Biochemist: The target is an HPF/RaiA family ribosome-associated protein from Gammaproteobacteria: MHIEINAADGVERSAALDDHIRERLERVERHHGNRLTQIIVHLKDTNARKGGVDKLCGMEARPTGLDPISVHAVDTDIYLAVRDASEKLDRAIEHRLGRQAAGQ

The starting design is a 92-residue minibinder: LLAEIARFFEQGGYVVDPARGRRYAREFLRAMKSGAVERSPDVSADAVSGAYFFFNVYLSDEERERLLREAGMSYEEFARRVREFLERAARQ

Structure prediction before any mutation:
């Protein structure tokens, strides 16, 4: 399973952030990695001056032969946005694909 | 109508159908400007965050500017309403 990380303006990629993203996606890979070709992570900081939700994280999972599954989270903290998005992704994949695996 | 738009953004429907995403973004901004989004029980925090994500990541700068102008809203006003909505939802 390949992970692509796209950081837009306002988000600085760092080894710490990359490690966090990959760590949070380990659960997704354990649960669903044999059914996914790719996960694409989108990061953006929309407003650094005012407090509130301004860090965006979107994740797109690409199941083999099926339409993409997309989730998103926003938070004041990019690390929390990533955590929340990864948890949503795991549940969304299970909901869409888990029924197929169980029926086998 | 607003319930359908909310579900669309909540589920990331714009990944499969970006043209509908652009039409629904227009309607969503209109509903936000009027206060209908905040009053609707059908609009979840995930729907608002999804619309915000689509608006910032999937639209070109020209499309974003045009939709905001049509709604009579600045980007700053749009972003503020989103933040206020999500903050209120977190307290509930």
């Amino acid at each position: 399973m390949h992970i692509e990380i796209n950081a837009a303006d306002g988000v600085e990629r760092s080894a710490a952030l990359d490690d966090h993203i990959r760590e949070r996606l380990e659960r997704v890979e354990r649960h669903h990695g044999n059914r996914l070709t790719q996960i694409i992570v989108h990061l953006k900081d929309t407003n650094a001056r005012k407090g509130g939700v301004d860090k965006l994280c979107g994740m797109e999972a690409r199941p083999t032969g099926l339409d993409p599954i997309s989730v998103h989270a926003v938070d004041t903290d990019i690390y929390l946005a990533v955590r929340d998005a990864s948890e949503k992704l795991d549940r969304a994949i299970e909901h869409r694909l888990g029924r197929q695996a169980a029926g086998q | 109508l607003l319930a359908e738009i909310a579900r669309f953004f909540e589920q990331g429907g714009y990944v499969v159908d970006p043209a509908r995403g652009r039409r629904y973004a227009r309607e969503f901004l209109r509903a936000m400007k009027s206060g209908a989004v905040e009053r609707s029980p059908d609009v979840s925090a995930d729907a608002v965050s999804g619309a915000y994500f689509f608006f910032n990541v999937y639209l070109s700068d020209e499309e974003r500017e045009r939709l905001l102008r049509e709604a009579g809203m600045s980007y700053e006003e749009f972003a503020r309403r989103v933040r206020e909505f999500l903050e209120r939802a977190a307290r509930q």

How does it sit?

Structural biologist: Its third helix lies across the target's strands, with binder Tyr52, Phe53 and Asn56 covering a patch around target Lys44, Thr46, Leu56 and His72. The loop after its first helix reaches target Asp67, Pro68 and Ser70, and binder Asp46 forms a salt bridge with target Lys88. The structures are all models, so every effect on binding is a prediction.

Biochemist: Take binder Gln11 to Asn, in the first helix. The glutamine only grazes target Ser70. What's the verdict?

Structural biologist: No real change in predicted binding. Asparagine grazes the same serine, so shortening this peripheral amide seems to matter little. The starting design remains the current lead.

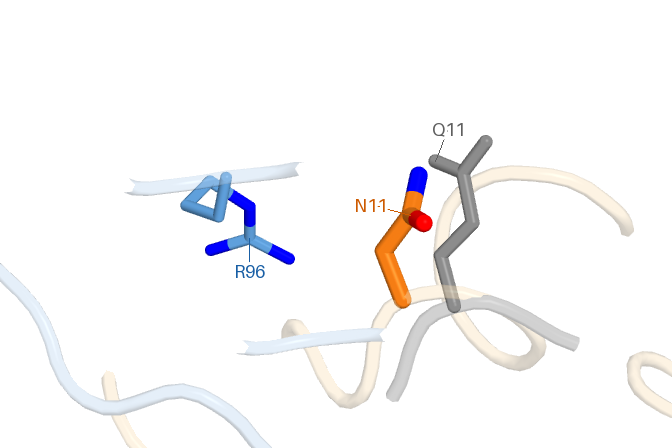
Gln11 to Asn with target Arg96, showing the old side chain in gray, the new in orange and target residues in blue. In every panel, a dashed line is a polar contact in that particular model; the discussion ignores those that don't recur across predictions.

Biochemist: How does Gly12 to Glu compare with the current lead? This loop glycine also brushes target Ser70.

Structural biologist: Binding is likely impaired, and the candidate has no reliable modelled placement. The loop may need glycine's small size or backbone flexibility.

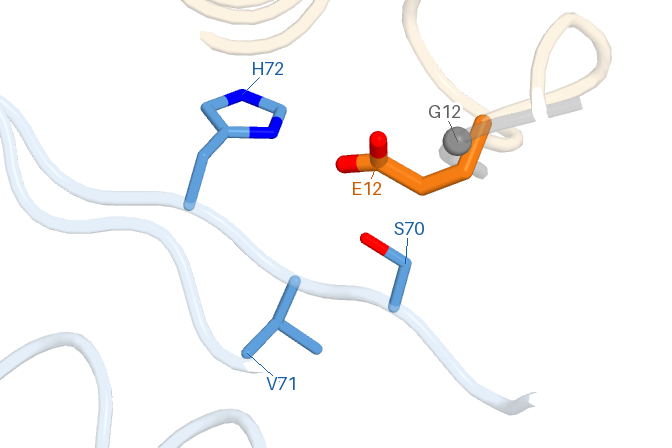
Gly12 to Glu with target Ser70, Val71 and His72.

Biochemist: Phe53, in the third helix, rests against target His42, Leu56, Gly58 and His72. What affinity change is expected for Phe53 to Glu?

Structural biologist: A decrease, with no dependable binding pose. Glutamate probably suffers from putting a charge where a ring covered a partly nonpolar surface.

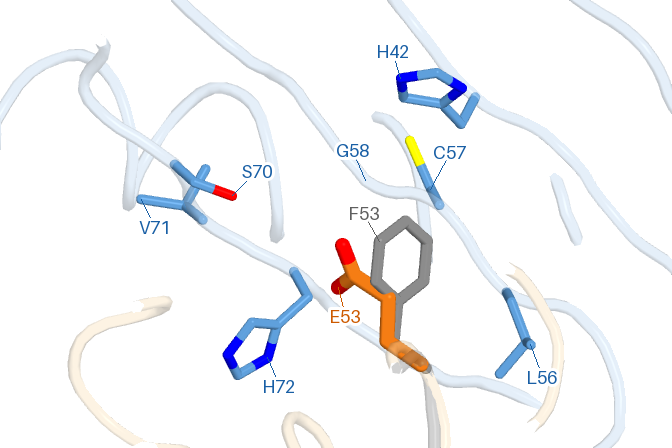
Phe53 to Glu, laid onto the earlier design's pose, with target His42, Leu56, Gly58 and His72.

Biochemist: What about Phe53 to Tyr together with Val15 to Ser? That loop valine leans on target Pro68 and Ser70.

Structural biologist: Predicted affinity rises sharply, making this the current lead. Ser15 hydrogen-bonds to target Ser70, while Tyr53 lies against target Cys57, Gly58 and His72. Binder Tyr14 and Asp46 also engage His72, though binder Tyr58 loses its hydrogen bond to target Glu60. Adding a polar partner while keeping a ring plausibly helps, but neither mutation can take the credit alone.

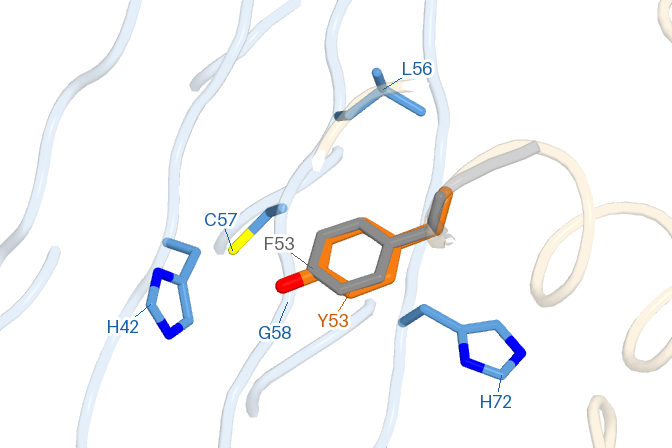
Phe53 to Tyr with target His42, Cys57, Gly58 and His72.

Biochemist: Would Asn56 to Ala strengthen the grip? In the third helix, this asparagine touches target Thr46 and Leu56 and makes a backbone hydrogen bond with target Lys44.

Structural biologist: No, the predicted grip weakens greatly. The backbone bond survives, but alanine loses both packing contacts, suggesting that the side chain fills useful space.

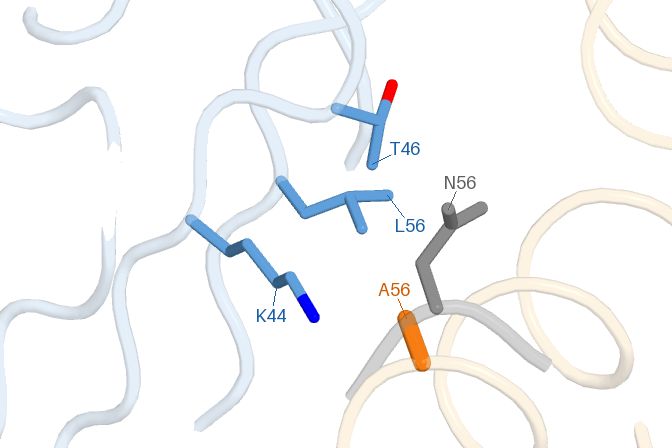
Asn56 to Ala with target Lys44, Thr46 and Leu56.

Biochemist: In the fifth helix, Glu76 touches target Lys50 and Arg83 touches target Val53. What's the verdict on Glu76 to Gln with Arg83 to Lys?

Structural biologist: Unfavorable, with weaker binding predicted. Lys83 still reaches the valine, but Gln76 has no lasting contact. Removing a negative charge beside a lysine could be responsible, although the pairing leaves that unsettled.

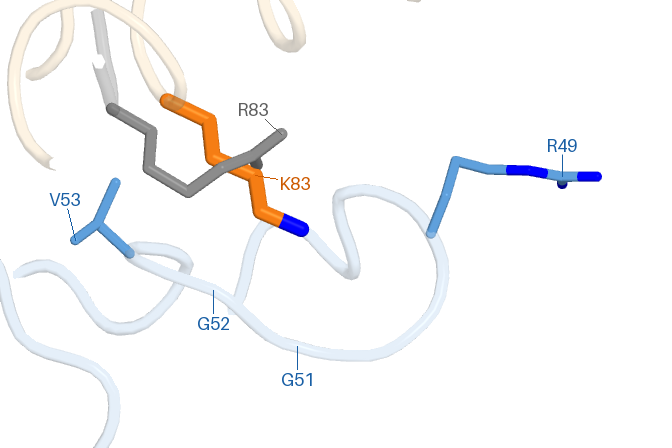
Arg83 to Lys with target Gly51, Gly52 and Val53.

Biochemist: Back at the loop glycine that skims target Ser70, how does Gly12 to Arg compare?

Structural biologist: It is likely much impaired relative to the current lead, and no convincing pose emerges. Since both charges fare badly here, crowding or backbone shape seems a better explanation than the sign of the charge.

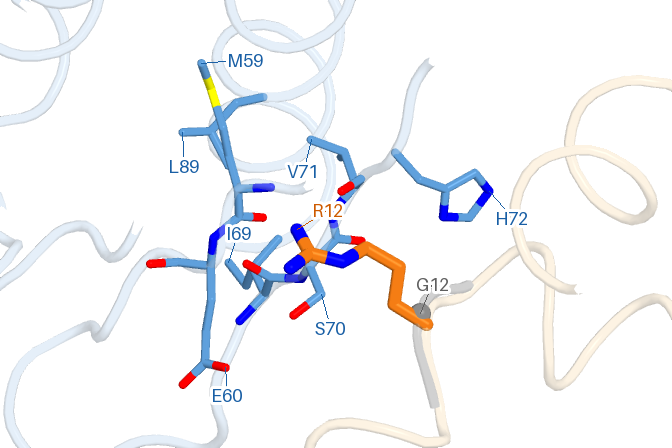
Gly12 to Arg, laid onto the earlier design's pose, with target Glu60, Ser70 and His72.

Biochemist: What change is expected for Tyr52 to Gln with Asn56 to Trp?

Structural biologist: Binder Tyr52 hydrogen-bonds to target Thr46 and the backbone of Val53, and contacts target Leu56 and Val74. Binder Asn56 sits against target Lys44, Thr46 and Leu56. Replacing both brings a large decrease in predicted affinity and leaves the pose uncertain. Losing the tyrosine, forcing in a bulky tryptophan, or both could be the cause.

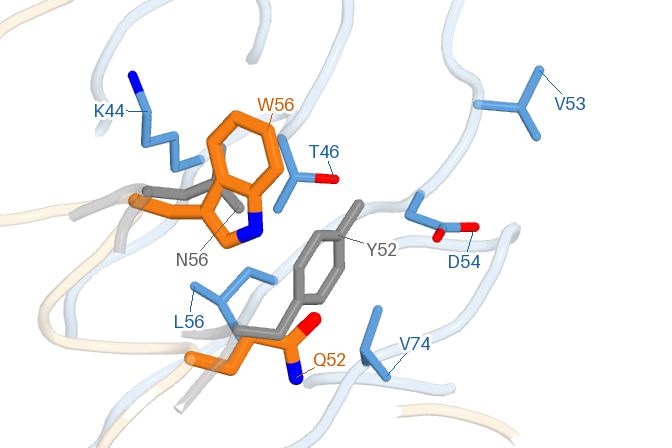
Tyr52 to Gln and Asn56 to Trp with target Lys44, Thr46, Leu56 and Val74.

Biochemist: Ser49, in the third helix, now makes only glancing contact with target His72 and Val74. What does Ser49 to Ile do?

Structural biologist: Predicted affinity rises substantially, and this becomes the current lead, retaining Ser15 and Tyr53. Isoleucine settles against target His72, Ala73 and Val74, while binder Tyr52 gives up its contact with Val74. The branched hydrocarbon probably covers a nonpolar patch that serine was too small to fill.

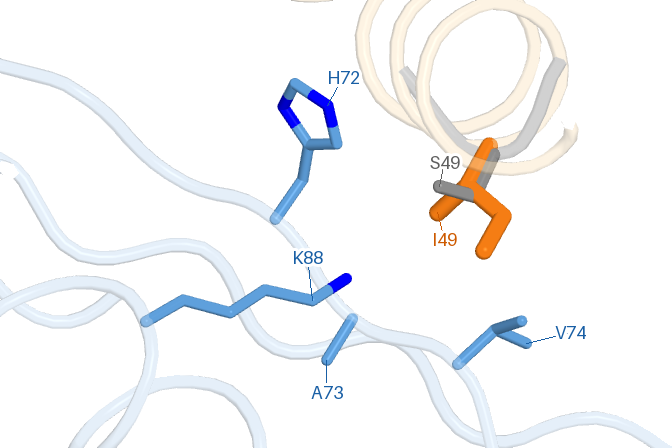
Ser49 to Ile with target His72, Ala73, Val74 and Lys88.

Biochemist: Would Tyr14 to Phe with Tyr52 to Gln tighten the grip?

Structural biologist: Tyr14, in the loop, lies against target Ser70 and His72 and hydrogen-bonds to the histidine. Tyr52 hydrogen-bonds to target Thr46 and rests on it and Leu56. The modelled grip becomes far weaker. Phe14 retains only packing against His72, and Gln52 only against Leu56. Both tyrosines' hydrogen bonds are gone, so either loss might matter.

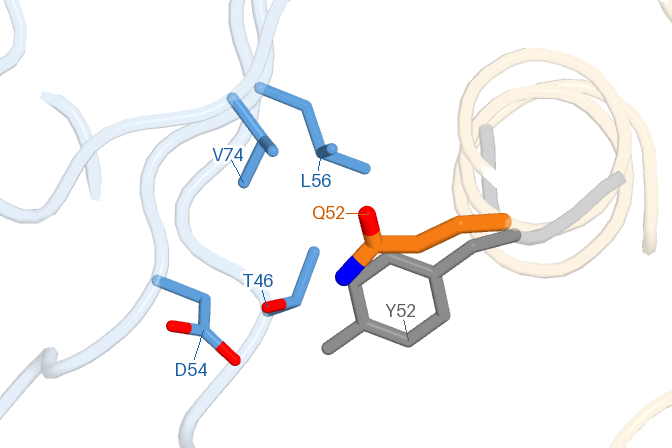
Tyr52 to Gln with target Thr46, Leu56 and Val74.

Biochemist: And the verdict on Tyr14 to Phe alone, removing the hydroxyl from that ring beside target Ser70 and His72?

Structural biologist: Strongly unfavorable for predicted binding. The ring still meets His72, but its hydrogen bond disappears, as do the backbone hydrogen bonds between that histidine and binder Asp46 and Gly50. Binder Val16 also leaves target Asp67. The hydroxyl seems to organize a wider network. This mutation suffices for a large loss, so the cost of Tyr52 to Gln stays unknown.

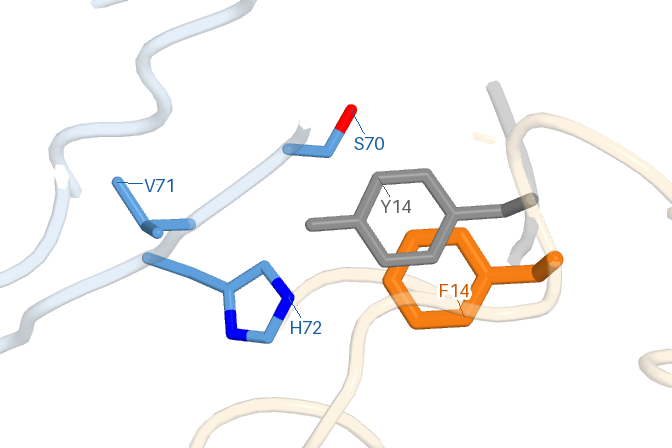
Tyr14 to Phe with target Ser70, Val71 and His72.

Biochemist: Gly50, in the third helix, has that backbone bond with target His72. How does Gly50 to Glu compare with the current lead?

Structural biologist: Binding is likely severely impaired, with no trustworthy placement on the target. Glycine probably lets the helix approach closely, leaving little room for a long, charged side chain.

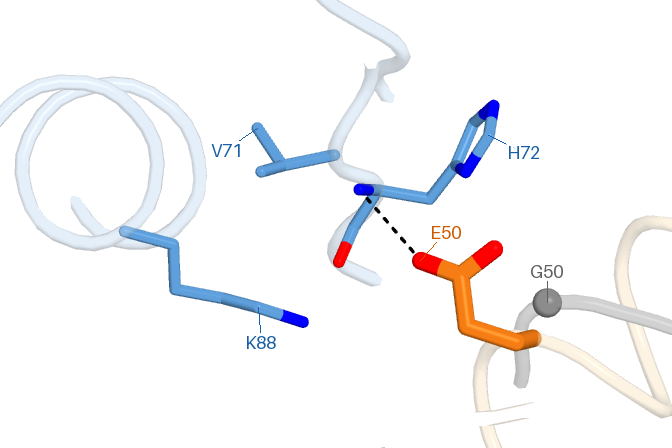
Gly50 to Glu with target Val71, His72 and Lys88.

Biochemist: Asp61, in the fourth helix, has no persistent target contact. What affinity change is expected for Asp61 to Gln?

Structural biologist: None to speak of. Glutamine finds no steady partner either, consistent with a position outside the interface. The current lead keeps its aspartate.

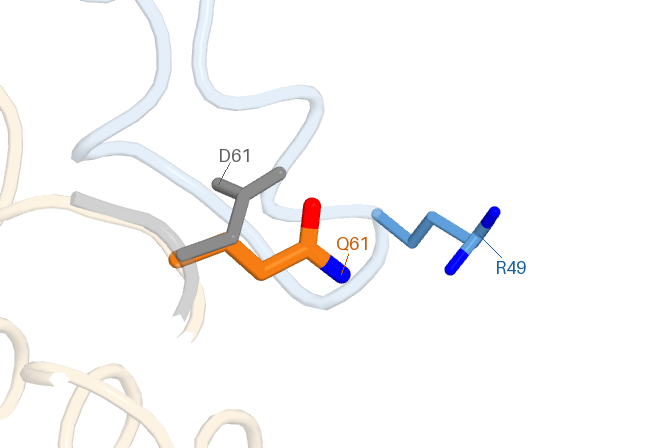
Asp61 to Gln with target Arg49.

Biochemist: What does Ile49 to Ala do, where the isoleucine covers target His72, Ala73 and Val74?

Structural biologist: Predicted affinity falls. Alanine only skims His72 and Val74, much as serine did, and binder Tyr52 regains Val74. Being nonpolar is apparently insufficient without the bulk to reach the surface.

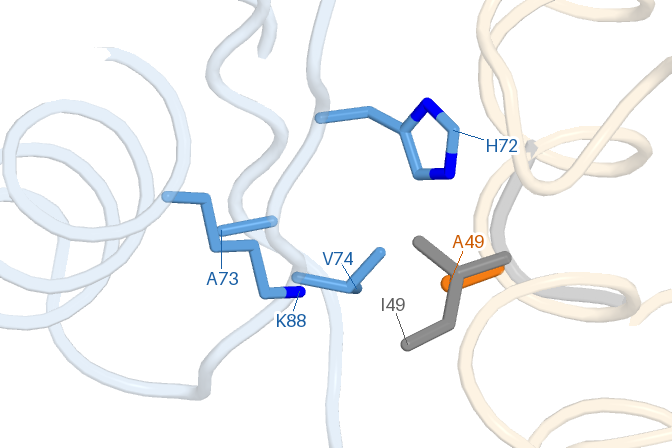
Ile49 to Ala with target His72, Ala73 and Val74.

Biochemist: Would Tyr14 to Ile strengthen the grip? It replaces the ring that touches target Ser70 and hydrogen-bonds to His72.

Structural biologist: No, the predicted grip is much weaker. Isoleucine scarcely reaches His72, and binder Asp46 and Gly50 again lose their backbone bonds with it. As with phenylalanine, hydrophobic bulk seems unable to replace a well-placed hydroxyl.

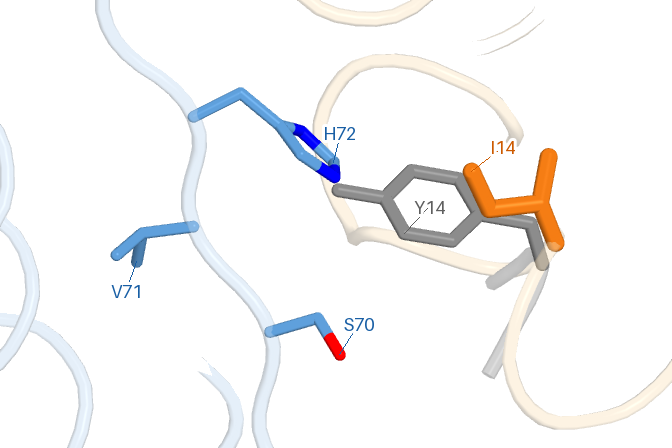
Tyr14 to Ile with target Ser70, Val71 and His72.

Biochemist: Tyr53 now spans target His42, Leu56, Gly58 and His72. What's the verdict on Tyr53 to Asn?

Structural biologist: Much weaker binding is predicted. Asparagine keeps only Leu56 and His72. Binder Tyr52 and Asn56 also lose target Leu56, and binder Val57 loses target Lys44. Taken with the glutamate result, this suggests a broad ring seats this whole stretch of helix.

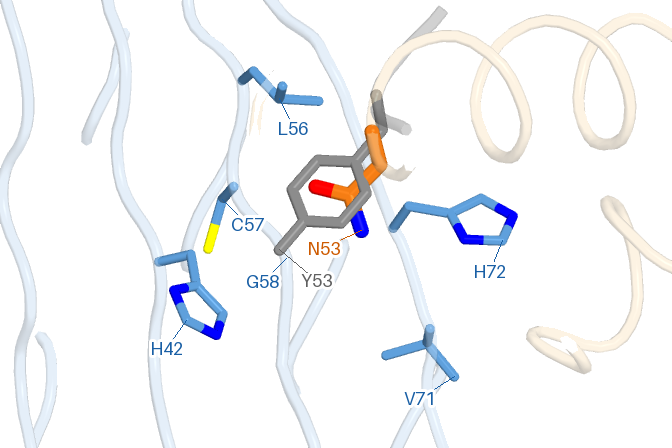
Tyr53 to Asn with target His42, Leu56, Gly58 and His72.

Biochemist: Which design comes out best overall?

Structural biologist: The one carrying Val15 to Ser, Ser49 to Ile and Phe53 to Tyr. It is predicted to bind far better than the start, with a confidently modelled interface.

Its sequence is: LLAEIARFFEQGGYSVDPARGRRYAREFLRAMKSGAVERSPDVSADAVIGAYYFFNVYLSDEERERLLREAGMSYEEFARRVREFLERAARQ

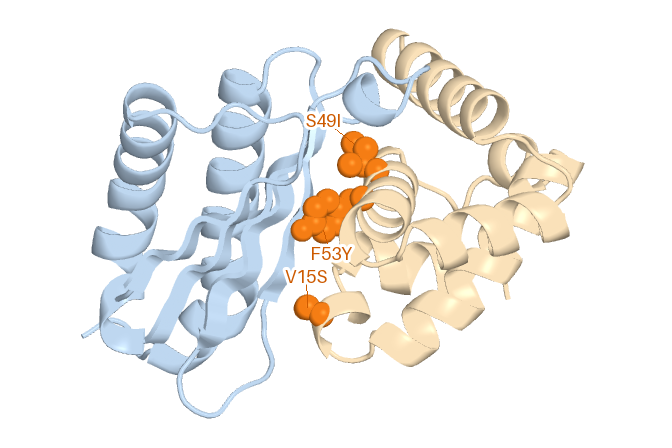
The final complex, with the target pale blue, the binder pale orange and side chains that differ from the start as orange spheres.

Biochemist: So what does this target want from a binder?

Structural biologist: The predictions favor close contact around target His72. On the binder, that means tyrosine at 14 for its hydrogen bond, glycine at 50 for a close approach, and a bulky hydrophobe such as isoleucine at 49, reaching target Ala73 and Val74. Position 53 favors an aromatic ring across target His42, Leu56 and Gly58, and position 56 does better with asparagine than alanine beside target Thr46 and Leu56.

Binder Ser15 offers target Ser70 a hydrogen bond, and binder Tyr52 offers one to target Thr46, though neither position is varied alone. Binder Asp46 keeps its salt bridge with target Lys88.

The predictions discourage long, charged replacements for Gly12 or Gly50, smaller polar residues at 53, small side chains at 49, and loss of the Tyr14 hydroxyl. Changing Glu76 and Arg83 together also looks costly, whereas the modest substitutions at 11 and 61 make little difference.